Interviewer: A phenylalanine near the very start of the target chain meets side chain after side chain along the binder's third helix. The target is a GIY-YIG domain-containing protein from Desulfovibrionaceae, and the design is a 68-residue minibinder.

The target sequence is: MFKQKNWPFTGKSGTEYTLGIFAKTRPIPEYGGVYILAYTHPRGHRAGFKVNVLYIGKTRNFRKELENPPQADRLWEGNWNCIYLLRIDEPERRKEVLADLVAGNEISCQ

The starting design is: DHMSKKEILDFMDKNYGPFLQSFKAFLKIVAREDFKDEDATKDDLSAKTFEEYFKIYLEFVQDLEALN

A model of the two together, with the target as the first chain:
Amino acid sequence: MFKQKNWPFTGKSGTEYTLGIFAKTRPIPEYGGVYILAYTHPRGHRAGFKVNVLYIGKTRNFRKELENPPQADRLWEGNWNCIYLLRIDEPERRKEVLADLVAGNEISCQ
Amino acid sequence: DHMSKKEILDFMDKNYGPFLQSFKAFLKIVAREDFKDEDATKDDLSAKTFEEYFKIYLEFVQDLEALN
């Protein structure tokens, strides 16, 4: 049963970021920050869920960005179903967090 | 809760394409993880195991759609 509202992701620095979970079909906020696009699924008979990271990006406006996401064809091929958002209002902080997450995670659409 | 084959096919007809593609990807991953035998494929799944995985995946899709 997938009832979490947040999911932790770890950067190369060891910093754990808590991102909010959004379904692809739901209204996306208009604020900015760092986002992760993923194929998320249960683990069959095992407990828990797996997040297969497809793309990590930053934007000043999540809704505008995700109306036309980068690498759309490859996201479709990767079964993109889930959006993870971290609100960050400062552009310099967005750059730092993005770099940390990209370095710390395996990303199939980059 | 068991879903009949008819119920599964009806769900696929309404959500064909995106659901089928993502469900097949899920099956491939969890079959590999649940079976150590390299010969394990979707064709090797029993009808009961297939139904169990389908119900698990369907519940997840419904939960994800209800998050916000």

What kind of evidence do we have?

Designer: The structures come from a model, and every effect on binding is predicted from those interfaces, with nothing measured. Each round is compared with the parent, the best design so far.

Interviewer: We begin with S22N and L67A in the binder. What do the old residues touch?

Designer: S22, on helix 2, lies against target N79 and hydrogen-bonds through its backbone to target Y39. L67, on helix 3, touches target F2 and I21. The pair ranks better and becomes the parent. N22 adds packing against Y39 and a hydrogen bond to N79, while the backbone of A67 bonds to target K5. Either mutation could be responsible.

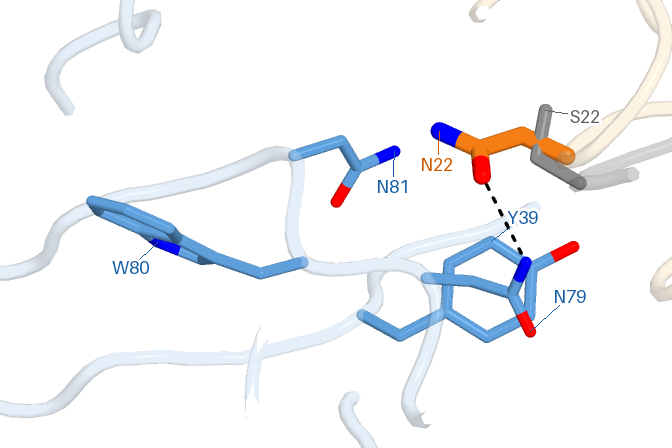
Binder S22N near target Y39, N79 and N81, with the old side chain gray, the new one orange and target residues blue. Throughout, dashed lines are the polar contacts of just the one model drawn; the text follows the consensus of the predictions, so the two can differ.

Interviewer: What about L64R with N68Y?

Designer: L64, on helix 3, rests against target F2 and A23, and the binder's terminal N68 meets target I21, F22 and R26. This variant ranks far worse. It cannot be placed reliably, so its contacts are unknown, though a charged arginine plausibly suits that nonpolar patch poorly.

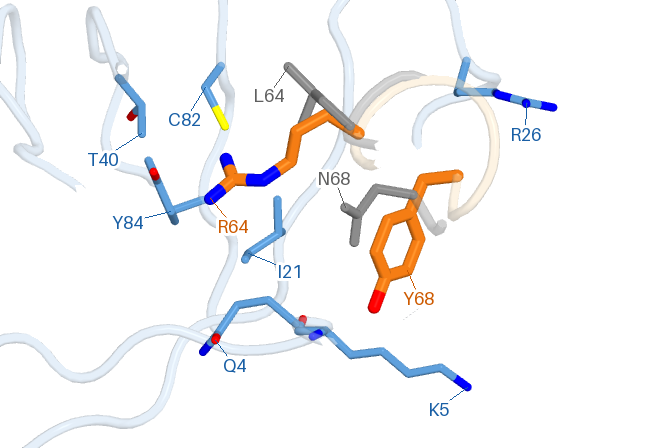
Binder N68Y and L64R, with target K5, I21, R26 and C82.

Interviewer: D63E keeps the charge and adds a carbon. How does it fare?

Designer: D63, on helix 3, hydrogen-bonds to the backbone of target F2 and forms a salt bridge with target K3. Predicted affinity falls. Glutamate still touches both residues but makes neither polar interaction, suggesting that the extra length misplaces its carboxylate.

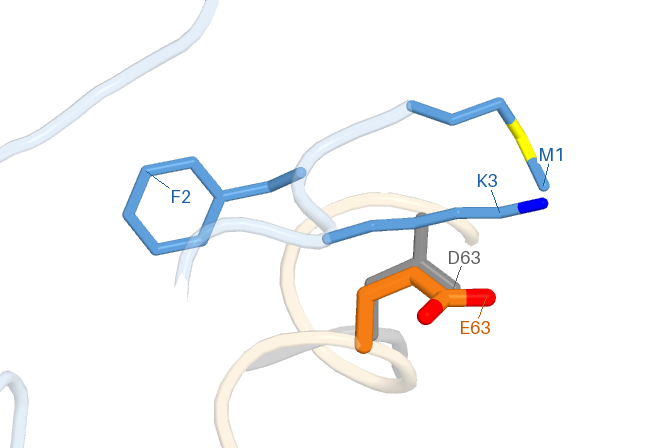
Binder D63E beside target M1, F2 and K3.

Interviewer: And N22S on its own?

Designer: N22 lies against target Y39 and N79, hydrogen-bonding to each. With serine, the design ranks lower, so N22 stays. S22 keeps the backbone bond to Y39 but loses the bond to N79, which binder Q21 picks up. In this parent, asparagine's reach seems useful.

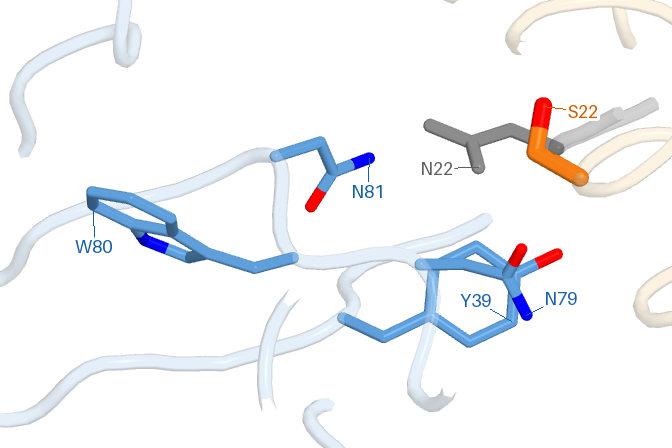
Binder N22S beside target Y39, N79 and N81.

Interviewer: What happens with F60L and D63K?

Designer: F60, on helix 3, nestles among target F2, T40, H41, P42 and F49, while D63 engages target F2 and K3. The modelled interface deteriorates sharply, and no dependable binding arrangement emerges. Leucine may underfill the aromatic site, and lysine may repel K3, but their effects cannot be separated.

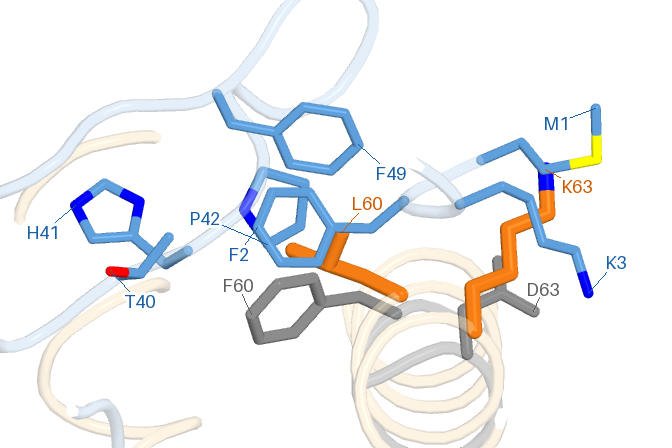
Binder F60L and D63K laid onto the earlier design's pose, with target F2, K3, P42 and F49.

Interviewer: Next come F19Y and E65L. Where do they sit?

Designer: F19, on helix 2, has no steady contact with the target, and E65, on helix 3, hydrogen-bonds to target T25. Predicted affinity rises, and both mutations carry forward. Y19 now bonds to T25 and touches target N81, while L65 only grazes the surface. Binder P18 also reaches T25, although N22 loses a hydrogen bond to target N79. The new hydroxyl is an attractive explanation, but it is not tested alone.

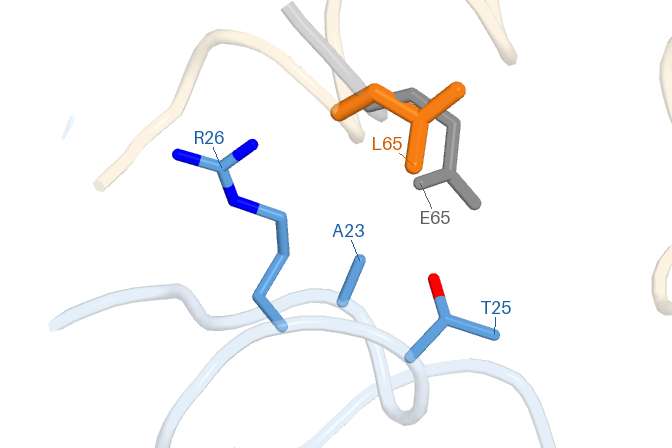
Binder E65L beside target A23, T25 and R26.

Interviewer: What does Q21N do?

Designer: Q21, on helix 2, leans against target W76. The variant ranks worse. N21 loses that contact and only brushes target N79, so the shorter amide probably cannot span the gap to the tryptophan.

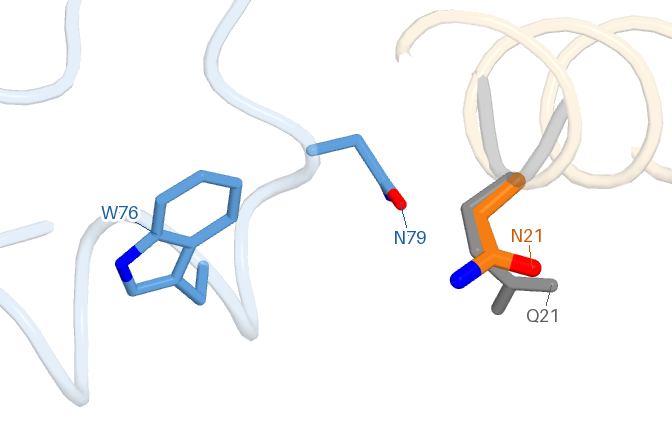
Binder Q21N with target W76 and N79.

Interviewer: N22S comes up again, now alongside Y19 and L65. What is the result?

Designer: Here N22 touches target Y39, N79 and N81, with hydrogen bonds to Y39 and the N79 backbone. The modelled interface improves greatly, and S22 joins the parent. Serine keeps Y39 and N81 while releasing N79. Elsewhere, binder Y19 gains a bond to the backbone of target T25, binder Y57 bonds to N81, and binder L65 settles against target A23.

The same mutation ranks lower in the earlier parent, so context matters. With Y19 also beside N81, a smaller residue at 22 may let its neighbours seat more closely.

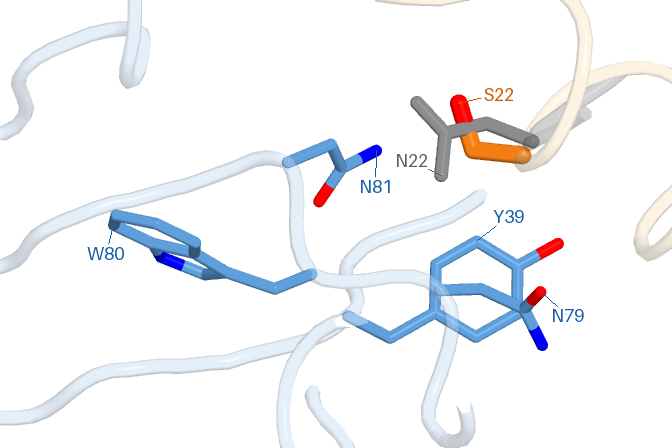
Binder N22S among target Y39, N79, W80 and N81.

Interviewer: How about L64M?

Designer: L64 covers target F2 and A23. The ranking is essentially unchanged, and the parent keeps leucine. Methionine preserves both contacts and extends to target N81 and C82. A flexible nonpolar chain seems acceptable here, but touching more residues brings no evident benefit.

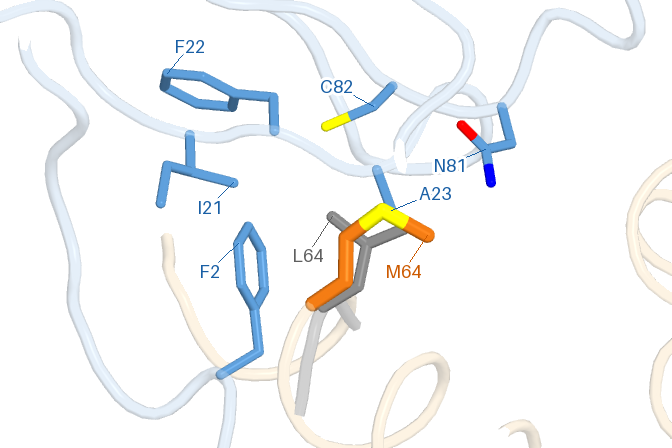
Binder L64M with target F2, A23, N81 and C82.

Interviewer: What follows from Y53I with N68H?

Designer: Y53, on helix 3, lies along target G44 and H45. N68 hydrogen-bonds to the backbones of target K5 and I21, and also meets target F22 and R26. The pair ranks much lower. I53 has no lasting target contact, while H68 keeps the I21 bond but loses the one to K5. Binder D44 picks up G44 and H45, apparently without compensating. Both the missing ring and the missing bond could matter.

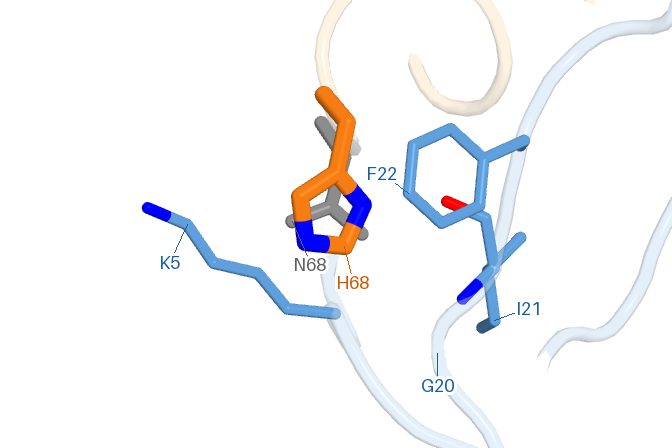
Binder N68H with target K5, G20, I21 and F22.

Interviewer: And S22Q together with N68E?

Designer: S22 sits against target Y39 and N81, and N68 links the target backbone at K5 and I21. Predicted affinity falls steeply. Q22 adds a hydrogen bond to N81, but binder Y19 loses its bonds to target T25, and E68 scarcely reaches the target. Glutamine may displace its neighbours, while glutamate lacks the amide that can donate hydrogen bonds to backbone carbonyls.

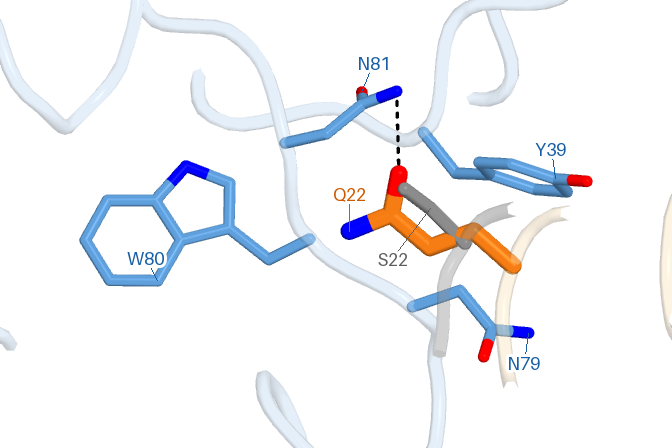
Binder S22Q beside target Y39, N79 and N81.

Interviewer: How do L65V and N68W compare with the parent?

Designer: L65 touches target A23 and R26, near where N68 holds the target backbone. They rank worse. V65 only skims target A23 and T25, and W68 makes just a glancing contact with target K5. Valine may be too short and tryptophan too bulky to take over those roles.

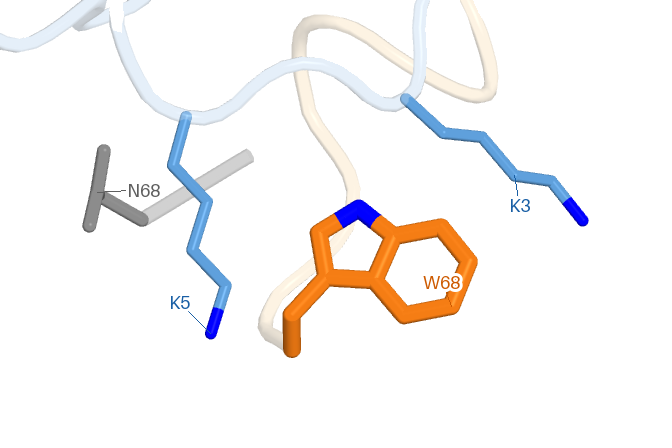
Binder N68W near target K3 and K5, with the old binder laid onto the new pose.

Interviewer: What of D63N and L64D?

Designer: Both old residues contact target F2, with D63 bonding to its backbone and L64 also touching target A23. The design ranks far lower, and its placement is too uncertain to read contacts from. The mutations shift a negative charge onto a position facing nonpolar groups, where shedding water is probably costly, though D63N may contribute too.

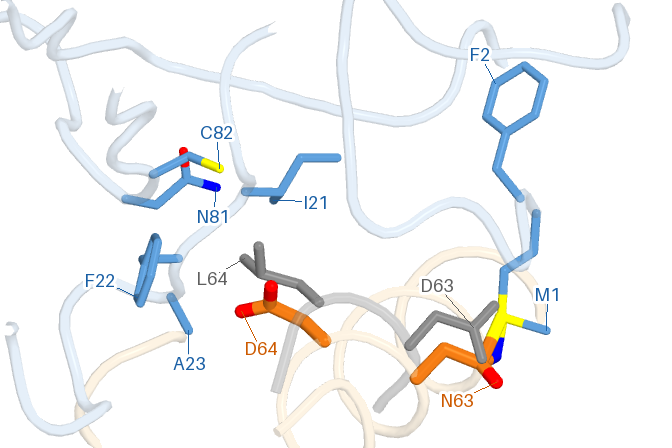
Binder L64D and D63N with target F2, I21, A23 and C82.

Interviewer: Now S22N is paired with A67L. What happens?

Designer: S22 meets target Y39 and N81, and A67 touches target I21. There is a large fall in predicted affinity. N22 bonds to the backbone of target N79 and L67 reaches target F2, but binder Y19 and Y57 lose their bonds to the target's T25 backbone and N81, respectively. That undoes gains seen with serine, consistent with crowding at 22, although leucine may share the blame.

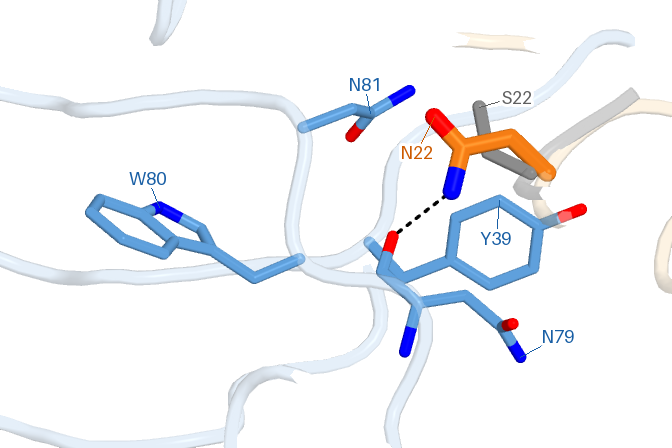
Binder S22N among target Y39, N79, W80 and N81.

Interviewer: What do the predictions say about A25V with D63Y?

Designer: A25, on helix 2, faces target Y39 and N79, while D63 holds the backbone of target F2. The modelled interface deteriorates badly. V25 keeps the same partners, and Y63 spreads to target Q4 and F49, trading the F2 backbone bond for one to Q4. Binder Q21 also loses its bonds to target W76 and N79. Added bulk at either position could be shifting the helices.

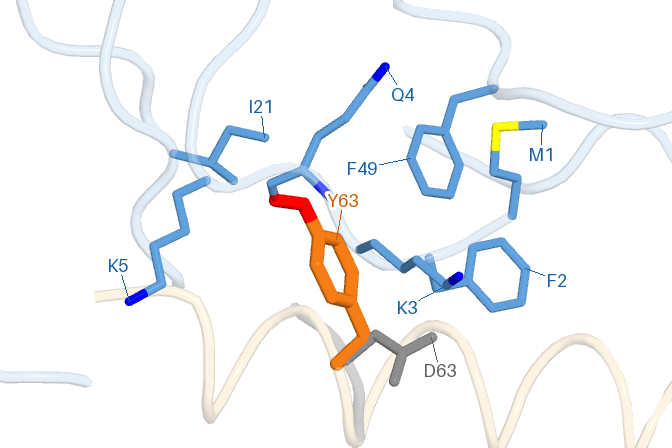
Binder D63Y with target F2, K3, Q4 and F49.

Interviewer: And S22I alone?

Designer: Serine fits against target Y39 and N81, with its backbone bonded to Y39. Isoleucine ranks far worse. It adds contact with target N79 but loses that bond, and binder Y19 parts from N81 and from its bond to the target's T25 backbone. A branched nonpolar side chain appears to fit this tight polar corner poorly.

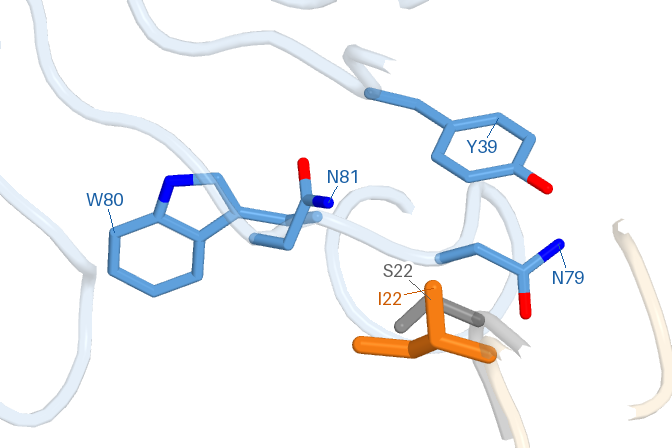
Binder S22I beside target Y39, N79 and N81.

Interviewer: How does F60Q with N68S turn out?

Designer: F60 fills the site around target F2, P42 and F49, and N68 bonds to target K5 and I21. Predicted affinity falls a long way. Q60 finds the backbone of target T40 but gives up target F2 and H41, while S68 touches only target R26. Binder D63 and L64 also lose interactions with F2. The ring may help organize this whole patch, though the paired mutation leaves that uncertain.

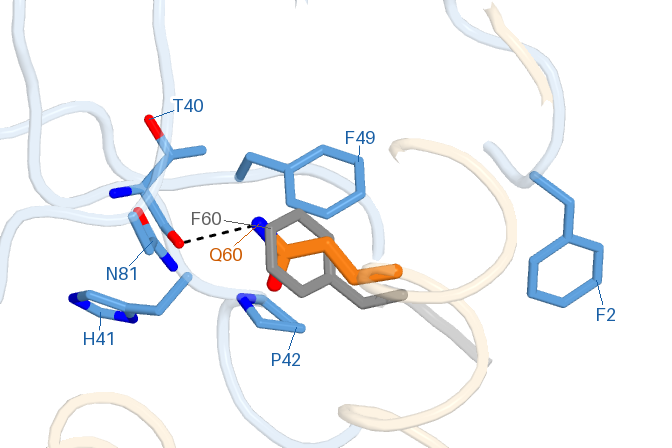
Binder F60Q with target F2, T40, H41, P42 and F49.

Interviewer: What does A67L do by itself?

Designer: A67 rests against target I21. The mutant ranks lower. Leucine adds target F2 and K5, but binder F60 loses target H41 and binder L65 loses target A23. The larger side chain may prop the end of helix 3 away from its preferred seat.

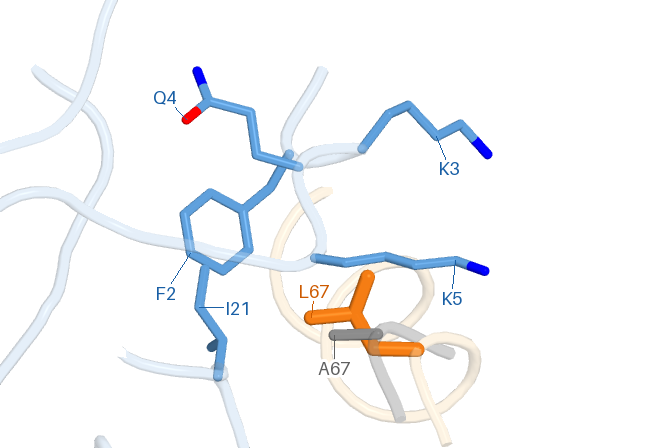
Binder A67L beside target F2, K5 and I21.

Interviewer: And S22F?

Designer: S22 again starts against target Y39 and N81. The modelled interface deteriorates severely. Phenylalanine extends to target N79 and W80, while binder P18 and Y19 lose their packing against target T25. The ring probably gains its own contacts at its neighbours' expense.

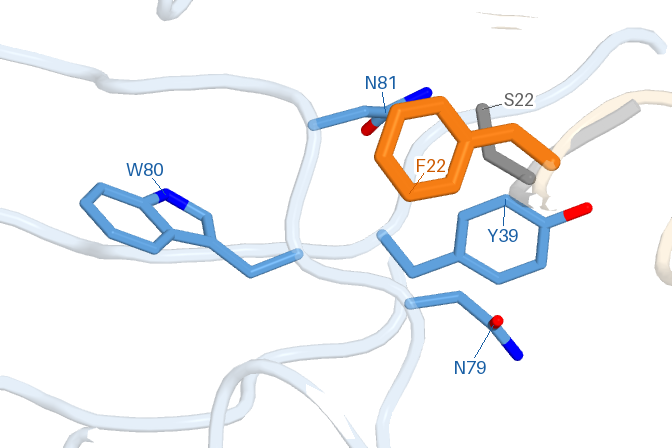
Binder S22F among target Y39, N79, W80 and N81.

Interviewer: Which design is best overall?

Designer: It is the parent carrying F19Y, E65L and L67A, with position 22 back at its original serine. It ranks far better than the start, and its interface is predicted with confidence.

Its sequence is: DHMSKKEILDFMDKNYGPYLQSFKAFLKIVAREDFKDEDATKDDLSAKTFEEYFKIYLEFVQDLLAAN

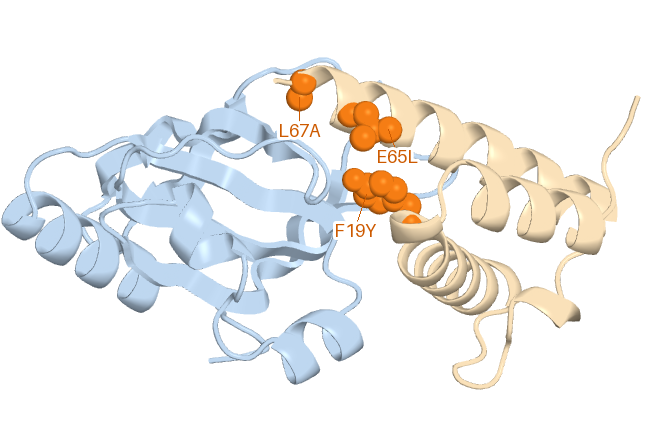
The whole final complex, with the target pale blue, the binder pale orange and side chains that differ from the start as orange spheres.

Interviewer: So what does this target want from a binder?

Designer: On helix 3, the predictions favor a close fit around target F2: aromatic F60, short acidic D63 for the backbone bond, and nonpolar leucine or methionine at 64. They prefer a small alanine at 67. The best design also keeps binder Y53 against target G44 and H45, and binder N68 bonded to the target backbone at K5 and I21. The evidence for binder positions 53, 60 and 68 comes only from paired mutations.

On helix 2, they favor Y19 beside target T25 and N81, introduced together with binder L65, and a glutamine at 21 long enough to reach target W76. Once Y19 and L65 are present, serine at 22 outranks every larger residue tried.

They argue against extra bulk at 22 and 67 in that setting, against lengthening D63 and, less directly, against charge at 64 or losing the ring at 60. A larger side chain often touches more of this target yet ranks lower, so each new contact needs weighing against what the neighbouring residues lose.